Engineer: The target is a Sphingobium protein containing a gamma-glutamylcyclotransferase AIG2-like domain. Where does our 76-residue minibinder sit on it?

Target sequence: MNSPFRLFTYGQLMPGGTGYQTLGLEHRTRHLGPDRVAGRLYHLGDYPGLITGAHGIVQGEVLEFEEPGLIEEIDLYELYDPENPVGSEYRRIEVDLLDSPRRVWTYEYNRTVRDRPIIATGNWRMR

Starting binder: MPRYTRAERDKVVLAYKEFKKRVEARLSDPKDVARVLFLARKWLYENKYAPAEDVIAKLQSPGFVDELIEKVLASR

Structure prediction before any mutation:
């Protein structure tokens, strides 16, 4: 079965980000367009962290792909270990999109954000 | 503290992509390729605190790719 992955990106995996370039995502994914999720976006330095929840809105872009093994490369880039989600820096979770009737994958930050700045715009490009 | 800099993270991911190419060049069965790649990722996660240069050197090592391929083929 070749069901496509759909991934909400909000940081370095968005078009123009360093992860997007390093993984060659331009040639390996289709752009489904901008969308939003409920949550807060935190400034972690060279990259952001998403905490999903009822407060706040995060803007991003949805990528779709079918290539076998690409999700494993993206997981590695995010340091998400499917065999140890609790110990991972990010966890891959499903979220509801706000602007389309879809439930897609995204990476939620799995470390404390207690002393990290909130990105008030909810938009990494406008941080 | 497994914090690679952005540049180090990029280099590790690139080294993994090249490792994957070497595996795919040597094995024709997609299930064998997947098993070798699974073992490599397991090693990477177990060594997430190692210096990036050591991880990259390991991925580039001919002995590492040989070892993992032999392990998979021996377990068939």
């Amino acid at each position: 079965m070749n069901s496509p992955f759909r991934l909400f990106t909000y940081g370095q995996l968005m078009p123009g980000g360093t992860g997007y370039q390093t993984l060659g995502l331009e040639h390996r994914t289709r752009h489904l367009g901008p969308d939003r999720v409920a949550g807060r976006l935190y400034h972690l330095g060279d990259y952001p962290g998403l905490i999903t929840g009822a407060h706040g809105i995060v803007q991003g872009e949805v990528l779709e792909f079918e290539e076998p093994g690409l999700i494993e490369e993206i997981d590695l880039y995010e340091l998400y270990d499917p065999e140890n989600p609790v110990g991972s820096e990010y966890r891959r979770i499903e979220v509801d999109l706000l602007d389309s009737p879809r439930r897609v994958w995204t990476y939620e930050y799995n470390r404390t954000v207690r002393d990290r700045p909130i990105i008030a715009t909810g938009n990494w490009r406008m941080r | 503290m497994p914090r690679y800099t952005r540049a180090e993270r990029d280099k590790v991911v690139l080294a993994y992509k090249e490792f994957k190419k070497r595996v795919e060049a040597r094995l024709s069965d997609p299930k064998d390729v997947a098993r070798v790649l699974f073992l490599a990722r397991k090693w990477l996660y177990e060594n997430k605190y190692a210096p990036a240069e050591d991880v990259i050197a390991k991925l580039q090592s001919p002995g590492f790719v040989d070892e993992l391929i032999e392990k998979v083929l021996a377990s068939r």

Analyst: Two binder helices cover a hydrophobic patch formed by the target's Leu76, Tyr77 and Leu79, bordered by Thr22 and acidic residues including Glu72, Glu73, Asp81 and Glu89. All structures and outcomes here are computed, not measured.

Engineer: What does Y45L do in the binder's second helix?

Analyst: It is predicted to destabilize the complex greatly. Tyr45 lies against the target's Leu76, Leu79, Tyr80 and Asp81 and hydrogen-bonds to the Tyr80 backbone. Leucine cannot make that side-chain bond, but this design has no reliably modelled placement, so the cause is uncertain. The start remains the working design.

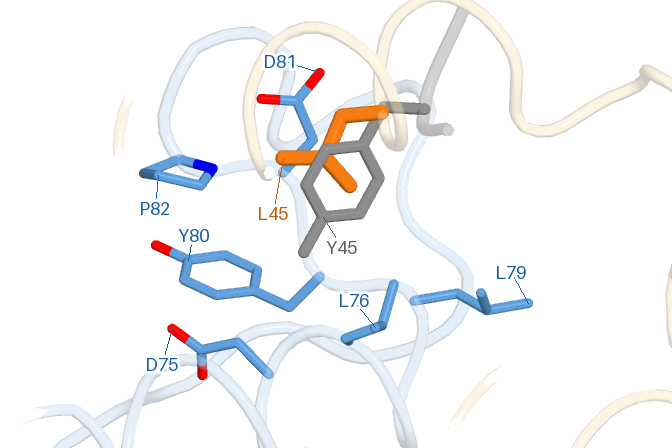
Y45L, with the old side chain gray, the new one orange, and target residues including Leu76, Leu79, Tyr80 and Asp81 blue. In every panel, a dashed line is a polar contact in that particular model; some don't hold up in repeat predictions, and the text doesn't count them.

Engineer: And L44I, next door?

Analyst: Predicted affinity rises, and the change is kept. Both side chains touch the target's Leu76. Isoleucine branches closer to the backbone and may fit that surface better. The binder's Arg6 also gains a contact with target Gln12.

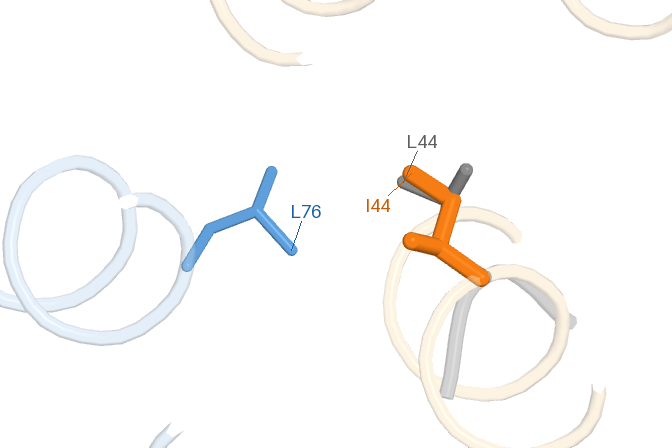
L44I beside the target's Leu76.

Engineer: What about Y4F, in the loop before the first helix?

Analyst: It ranks higher and joins the working design. Either ring only grazes the target's Leu79, though removing the hydroxyl may suit that nonpolar neighbor. Elsewhere, binder Arg6 trades target Gln12, Thr18 and Asp46 for Tyr47 and a salt bridge with Glu78, while binder Arg9 gains a hydrogen bond to the target's Tyr77 backbone.

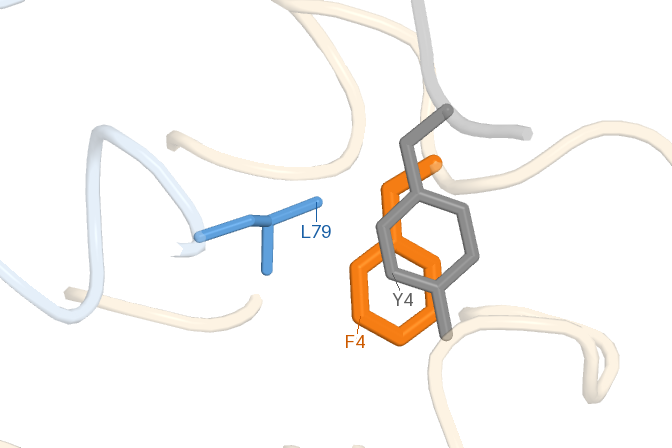
Y4F near the target's Leu79.

Engineer: How does Y45H fare?

Analyst: Predicted affinity holds about level, so tyrosine stays. Histidine loses the target's Tyr80, hydrogen bond included, but still covers Leu76, Leu79 and Asp81. That suggests the bond is dispensable here.

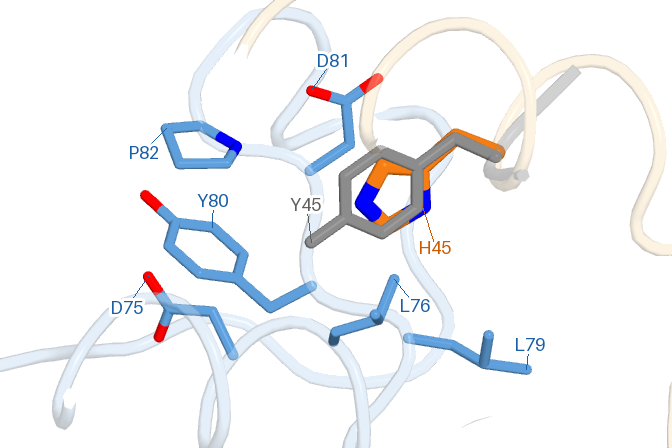
Y45H with the target's Leu76, Leu79, Tyr80 and Asp81.

Engineer: What happens with D10S, in the first helix?

Analyst: It is predicted to improve binding and is carried forward. Serine touches and hydrogen-bonds to the target's Thr22 as aspartate does, so the benefit may come from shedding negative charge near an acidic site. The binder also gains a hydrogen bond from Arg6 to target Tyr90, and contacts from Val13 to target Leu76 and Lys17 to target Glu73.

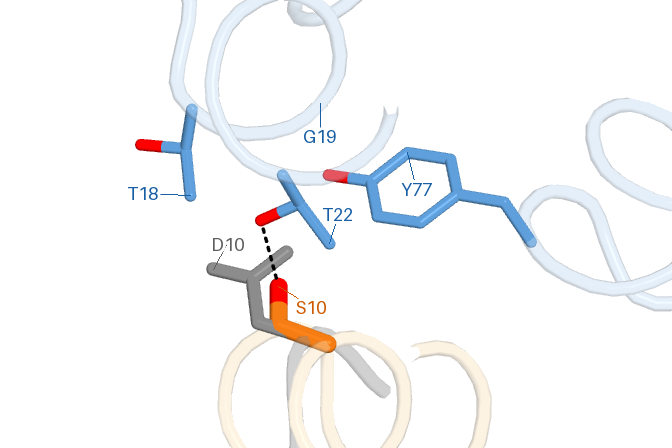
D10S near the target's Thr18, Gly19, Thr22 and Tyr77.

Engineer: Suppose S10D, Y45R and A50Q come together.

Analyst: Predicted affinity falls steeply, and none is kept. Arg45 forms a salt bridge with the target's Asp81 but abandons Leu76, Leu79 and Tyr80. Asp10 undoes a favorable change while still holding target Thr22, and binder loop position 50 makes no lasting contact either way. Lost hydrophobic packing is a plausible cause, but the three effects cannot be separated.

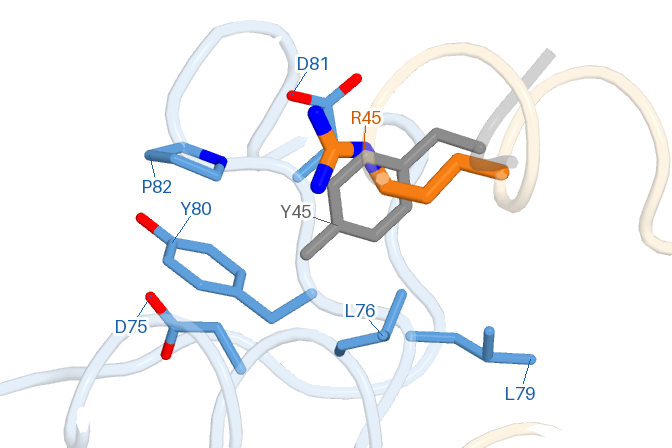
Y45R with the target's Leu76, Leu79, Tyr80 and Asp81.

Engineer: What does I44V do?

Analyst: It ranks about the same, and Ile44 stays. Valine still reaches the target's Leu76, so a similarly branched side chain with one less carbon appears sufficient.

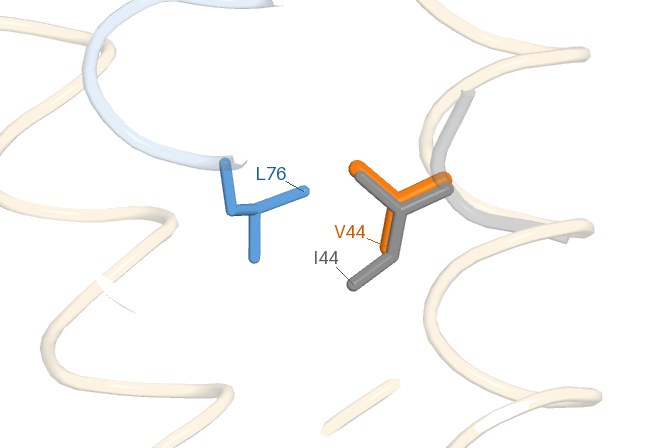
I44V next to the target's Leu76.

Engineer: And F4Y?

Analyst: That is expected to reduce affinity, so Phe4 remains. In the working design, phenylalanine now rests against the target's Leu79, whereas tyrosine only brushes it. Both directions of this swap point to a preference for the less polar ring.

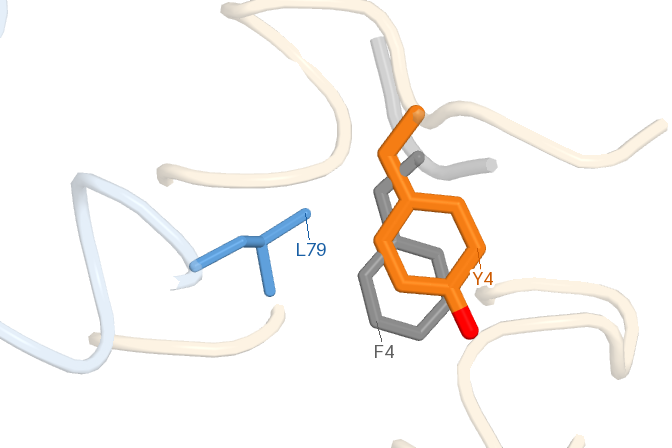
F4Y alongside the target's Leu79.

Engineer: How about Y45N?

Analyst: It is predicted to impair binding and is dropped. Of tyrosine's target partners, the small, polar asparagine retains only Asp81. Histidine keeps both leucines and holds its rank, so uncovering the target's Leu76 and Leu79 is the likely cost.

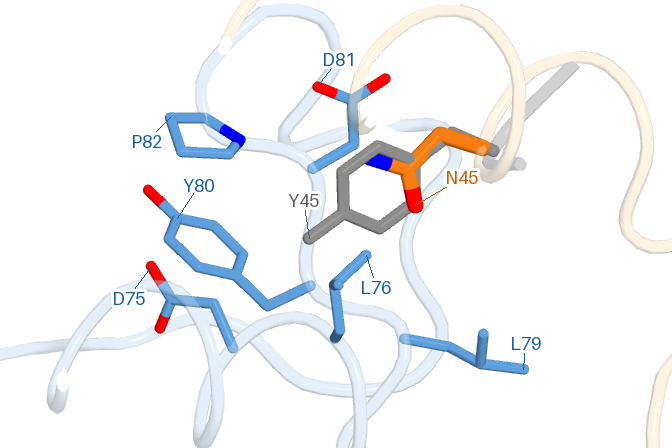
Y45N with the target's Leu76, Leu79, Tyr80 and Asp81.

Engineer: What comes of combining R3K, Y16F and F38R?

Analyst: The design ranks lower, leaving the working design as it is. In the binder's opening loop, Lys3 keeps arginine's salt bridge to target Glu89 but loses the Tyr47 hydrogen bond and Leu79 contact. In the first helix, Phe16 holds target Leu76, but it and Lys17 lose target Glu73. In the second, Arg38 replaces packing against target Glu83 with a salt bridge. No single change can be blamed.

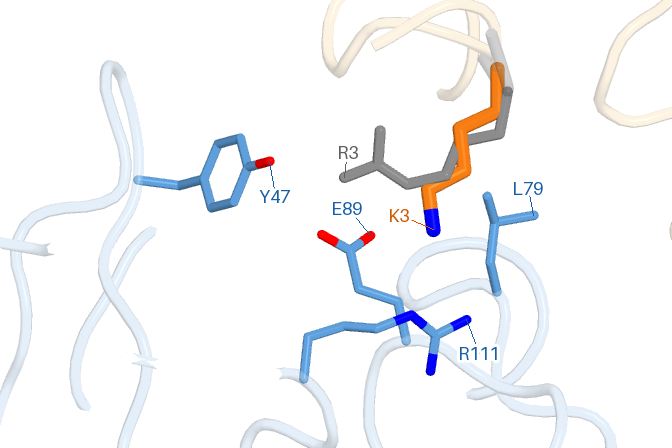
R3K among the target's Tyr47, Leu79, Glu89 and Arg111.

Engineer: What about V13W, in the first helix?

Analyst: It is predicted to destabilize the complex severely, so valine stays. Val13 nestles among the target's Thr22, Leu76 and Tyr77. Tryptophan adds target Leu23 and Glu73, with a hydrogen bond to the latter's backbone. However, binder Ser10 loses its packing against target Thr22, binder Lys17 its bond to that residue's backbone, and binder Tyr16 its contact with target Glu73. The bulky ring probably makes its contacts at its neighbors' expense.

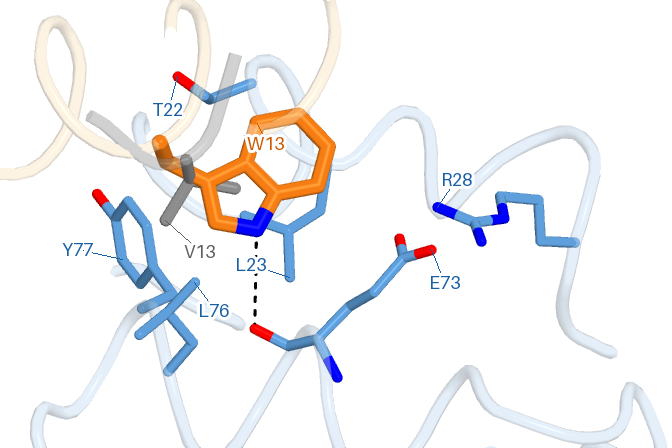
V13W among the target's Thr22, Leu23, Glu73, Leu76 and Tyr77.

Engineer: And K17V, one turn along?

Analyst: Predicted affinity is essentially unchanged, and the change is not adopted. Valine keeps the contact with the target's Glu73 and gives up the hydrogen bond to its Thr22 backbone. It also removes a positive charge near target Arg28, so loss and relief may cancel.

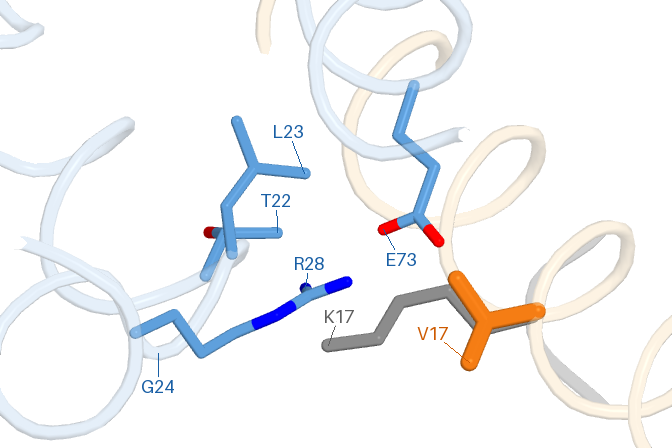
K17V near the target's Thr22, Arg28 and Glu73.

Engineer: What does K21E do, farther along that helix?

Analyst: The ranking hardly moves, and Lys21 stays. Neither side chain touches the target consistently, which may be why the charge reversal is tolerated. Binder Arg6 picks up target Gln12, while binder Lys17 loses its bond to target Thr22.

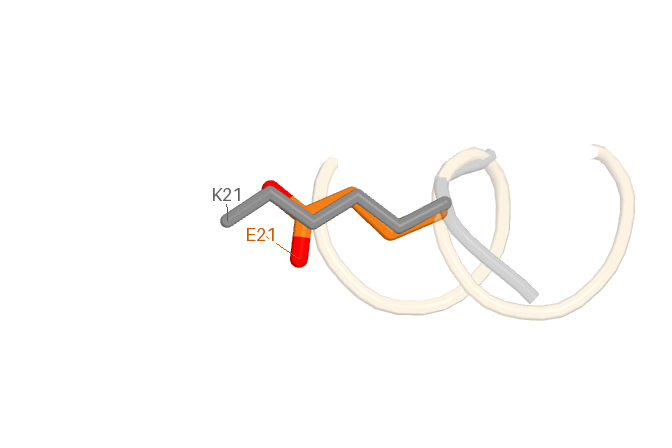
K21E, with no target residue close enough to be drawn.

Engineer: How does Y45L fare in the current working design?

Analyst: This time it ranks about level, and tyrosine is retained. Leucine covers the target's Leu76, Leu79 and Asp81 and loses Tyr80, just as histidine does. Its earlier steep drop therefore shows no general need for tyrosine. Perhaps the changes adopted since then make the interface more tolerant.

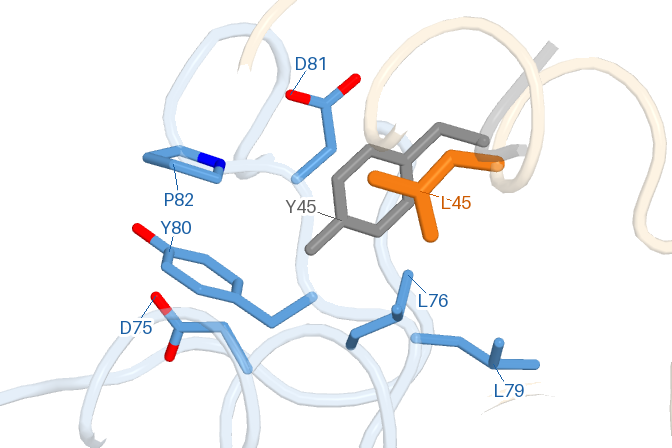
Y45L beside the target's Leu76, Leu79, Tyr80 and Asp81.

Engineer: What about R3D, R9I and K17L together?

Analyst: They are expected to enhance affinity, and all three enter the working design. Asp3 gives up arginine's interactions with the target's Tyr47, Leu79 and Glu89 and pairs with its Arg111, although Glu89 is now a nearby like charge. In the first helix, Ile9 loses a salt bridge to target Glu89 but offers Tyr77 and Leu79 a wholly nonpolar partner. Leu17 stays against target Glu73, shedding both the Thr22 backbone bond and the charge near Arg28.

Elsewhere, binder Arg6 trades target Tyr90 for Glu89 and the Tyr77 backbone, binder Lys42 pairs with target Glu83, and binder Ser10 leaves target Thr22. Better hydrophobic and charge matching may explain the gain, but the credit belongs to the set.

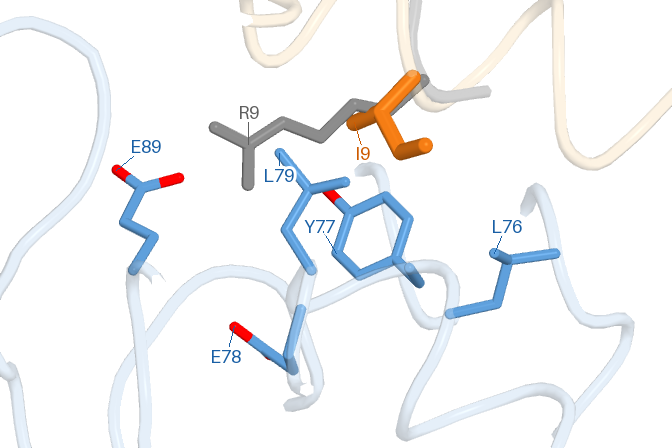
R9I with the target's Tyr77, Leu79 and Glu89.

Engineer: What happens with R41Y, in the second helix?

Analyst: Predicted affinity falls sharply, so Arg41 stays. Both side chains touch the target's Glu72, so local packing does not explain the drop. Tyrosine removes a positive charge beside that acid and may shift the helix: binder Phe38 loses target Glu83, and binder Lys48 loses its bond to the target's Gly87 backbone, although binder Tyr16 regains target Glu73.

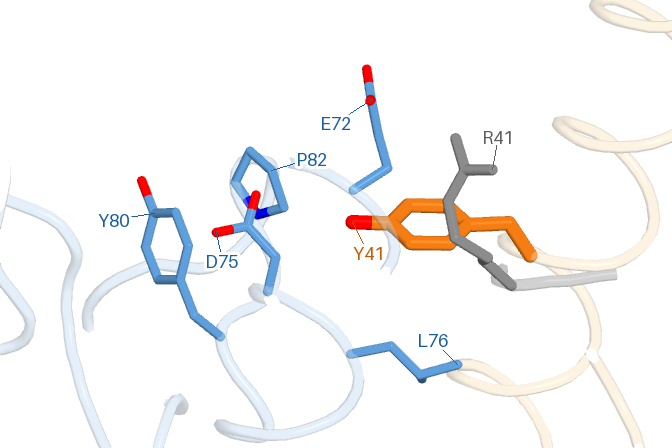
R41Y near the target's Glu72, Asp75 and Leu76.

Engineer: And R6L, early in the first helix?

Analyst: Predicted binding is about the same, and Arg6 is kept. Arginine touches the target's Tyr47, bonds to its Tyr77 backbone and forms salt bridges with Glu78 and Glu89. Leucine settles against target Gln12, Thr18 and Asp46 instead, and binder Lys42 loses target Glu83. The new packing may offset the lost polar interactions.

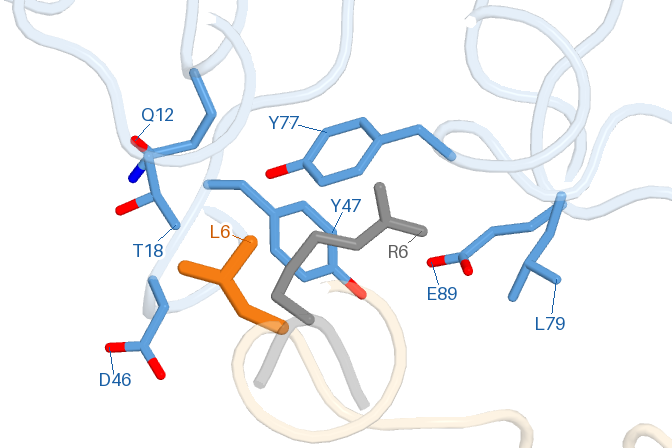
R6L among the target's Gln12, Thr18, Asp46, Tyr47, Tyr77 and Glu89.

Engineer: Which design ranks highest overall?

Analyst: The one carrying R3D, Y4F, R9I, D10S, K17L and L44I. It ranks far above the start, and its interface is predicted with confidence.

Its sequence is: MPDFTRAEISKVVLAYLEFKKRVEARLSDPKDVARVLFLARKWIYENKYAPAEDVIAKLQSPGFVDELIEKVLASR

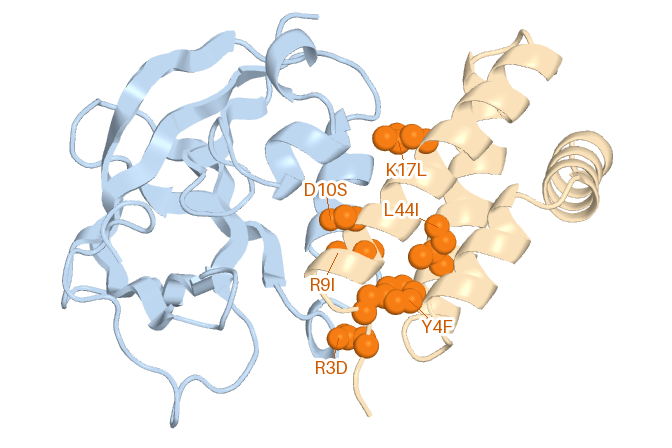
The final complex, with the target pale blue, the binder pale orange, and side chains that differ from the start as orange spheres.

Engineer: So what does this target want from a binder?

Analyst: The predictions favor nonpolar cover for the target's Leu76, Tyr77 and Leu79. On the binder, that means phenylalanine at 4, compact valine at 13, isoleucine or valine at 44, and a residue at 45 that reaches both target leucines. Tyrosine does so, with histidine and leucine matching it in improved backgrounds. Binder Ile9 and Leu17 are favored as a set with Asp3.

Around that core, they favor serine over aspartate at binder position 10 and arginine at 41, facing target Glu72, while binder positions 6 and 21 tolerate the alternatives tried. They argue against tryptophan at 13, tyrosine at 4 or 41, and asparagine, possibly also arginine, at 45.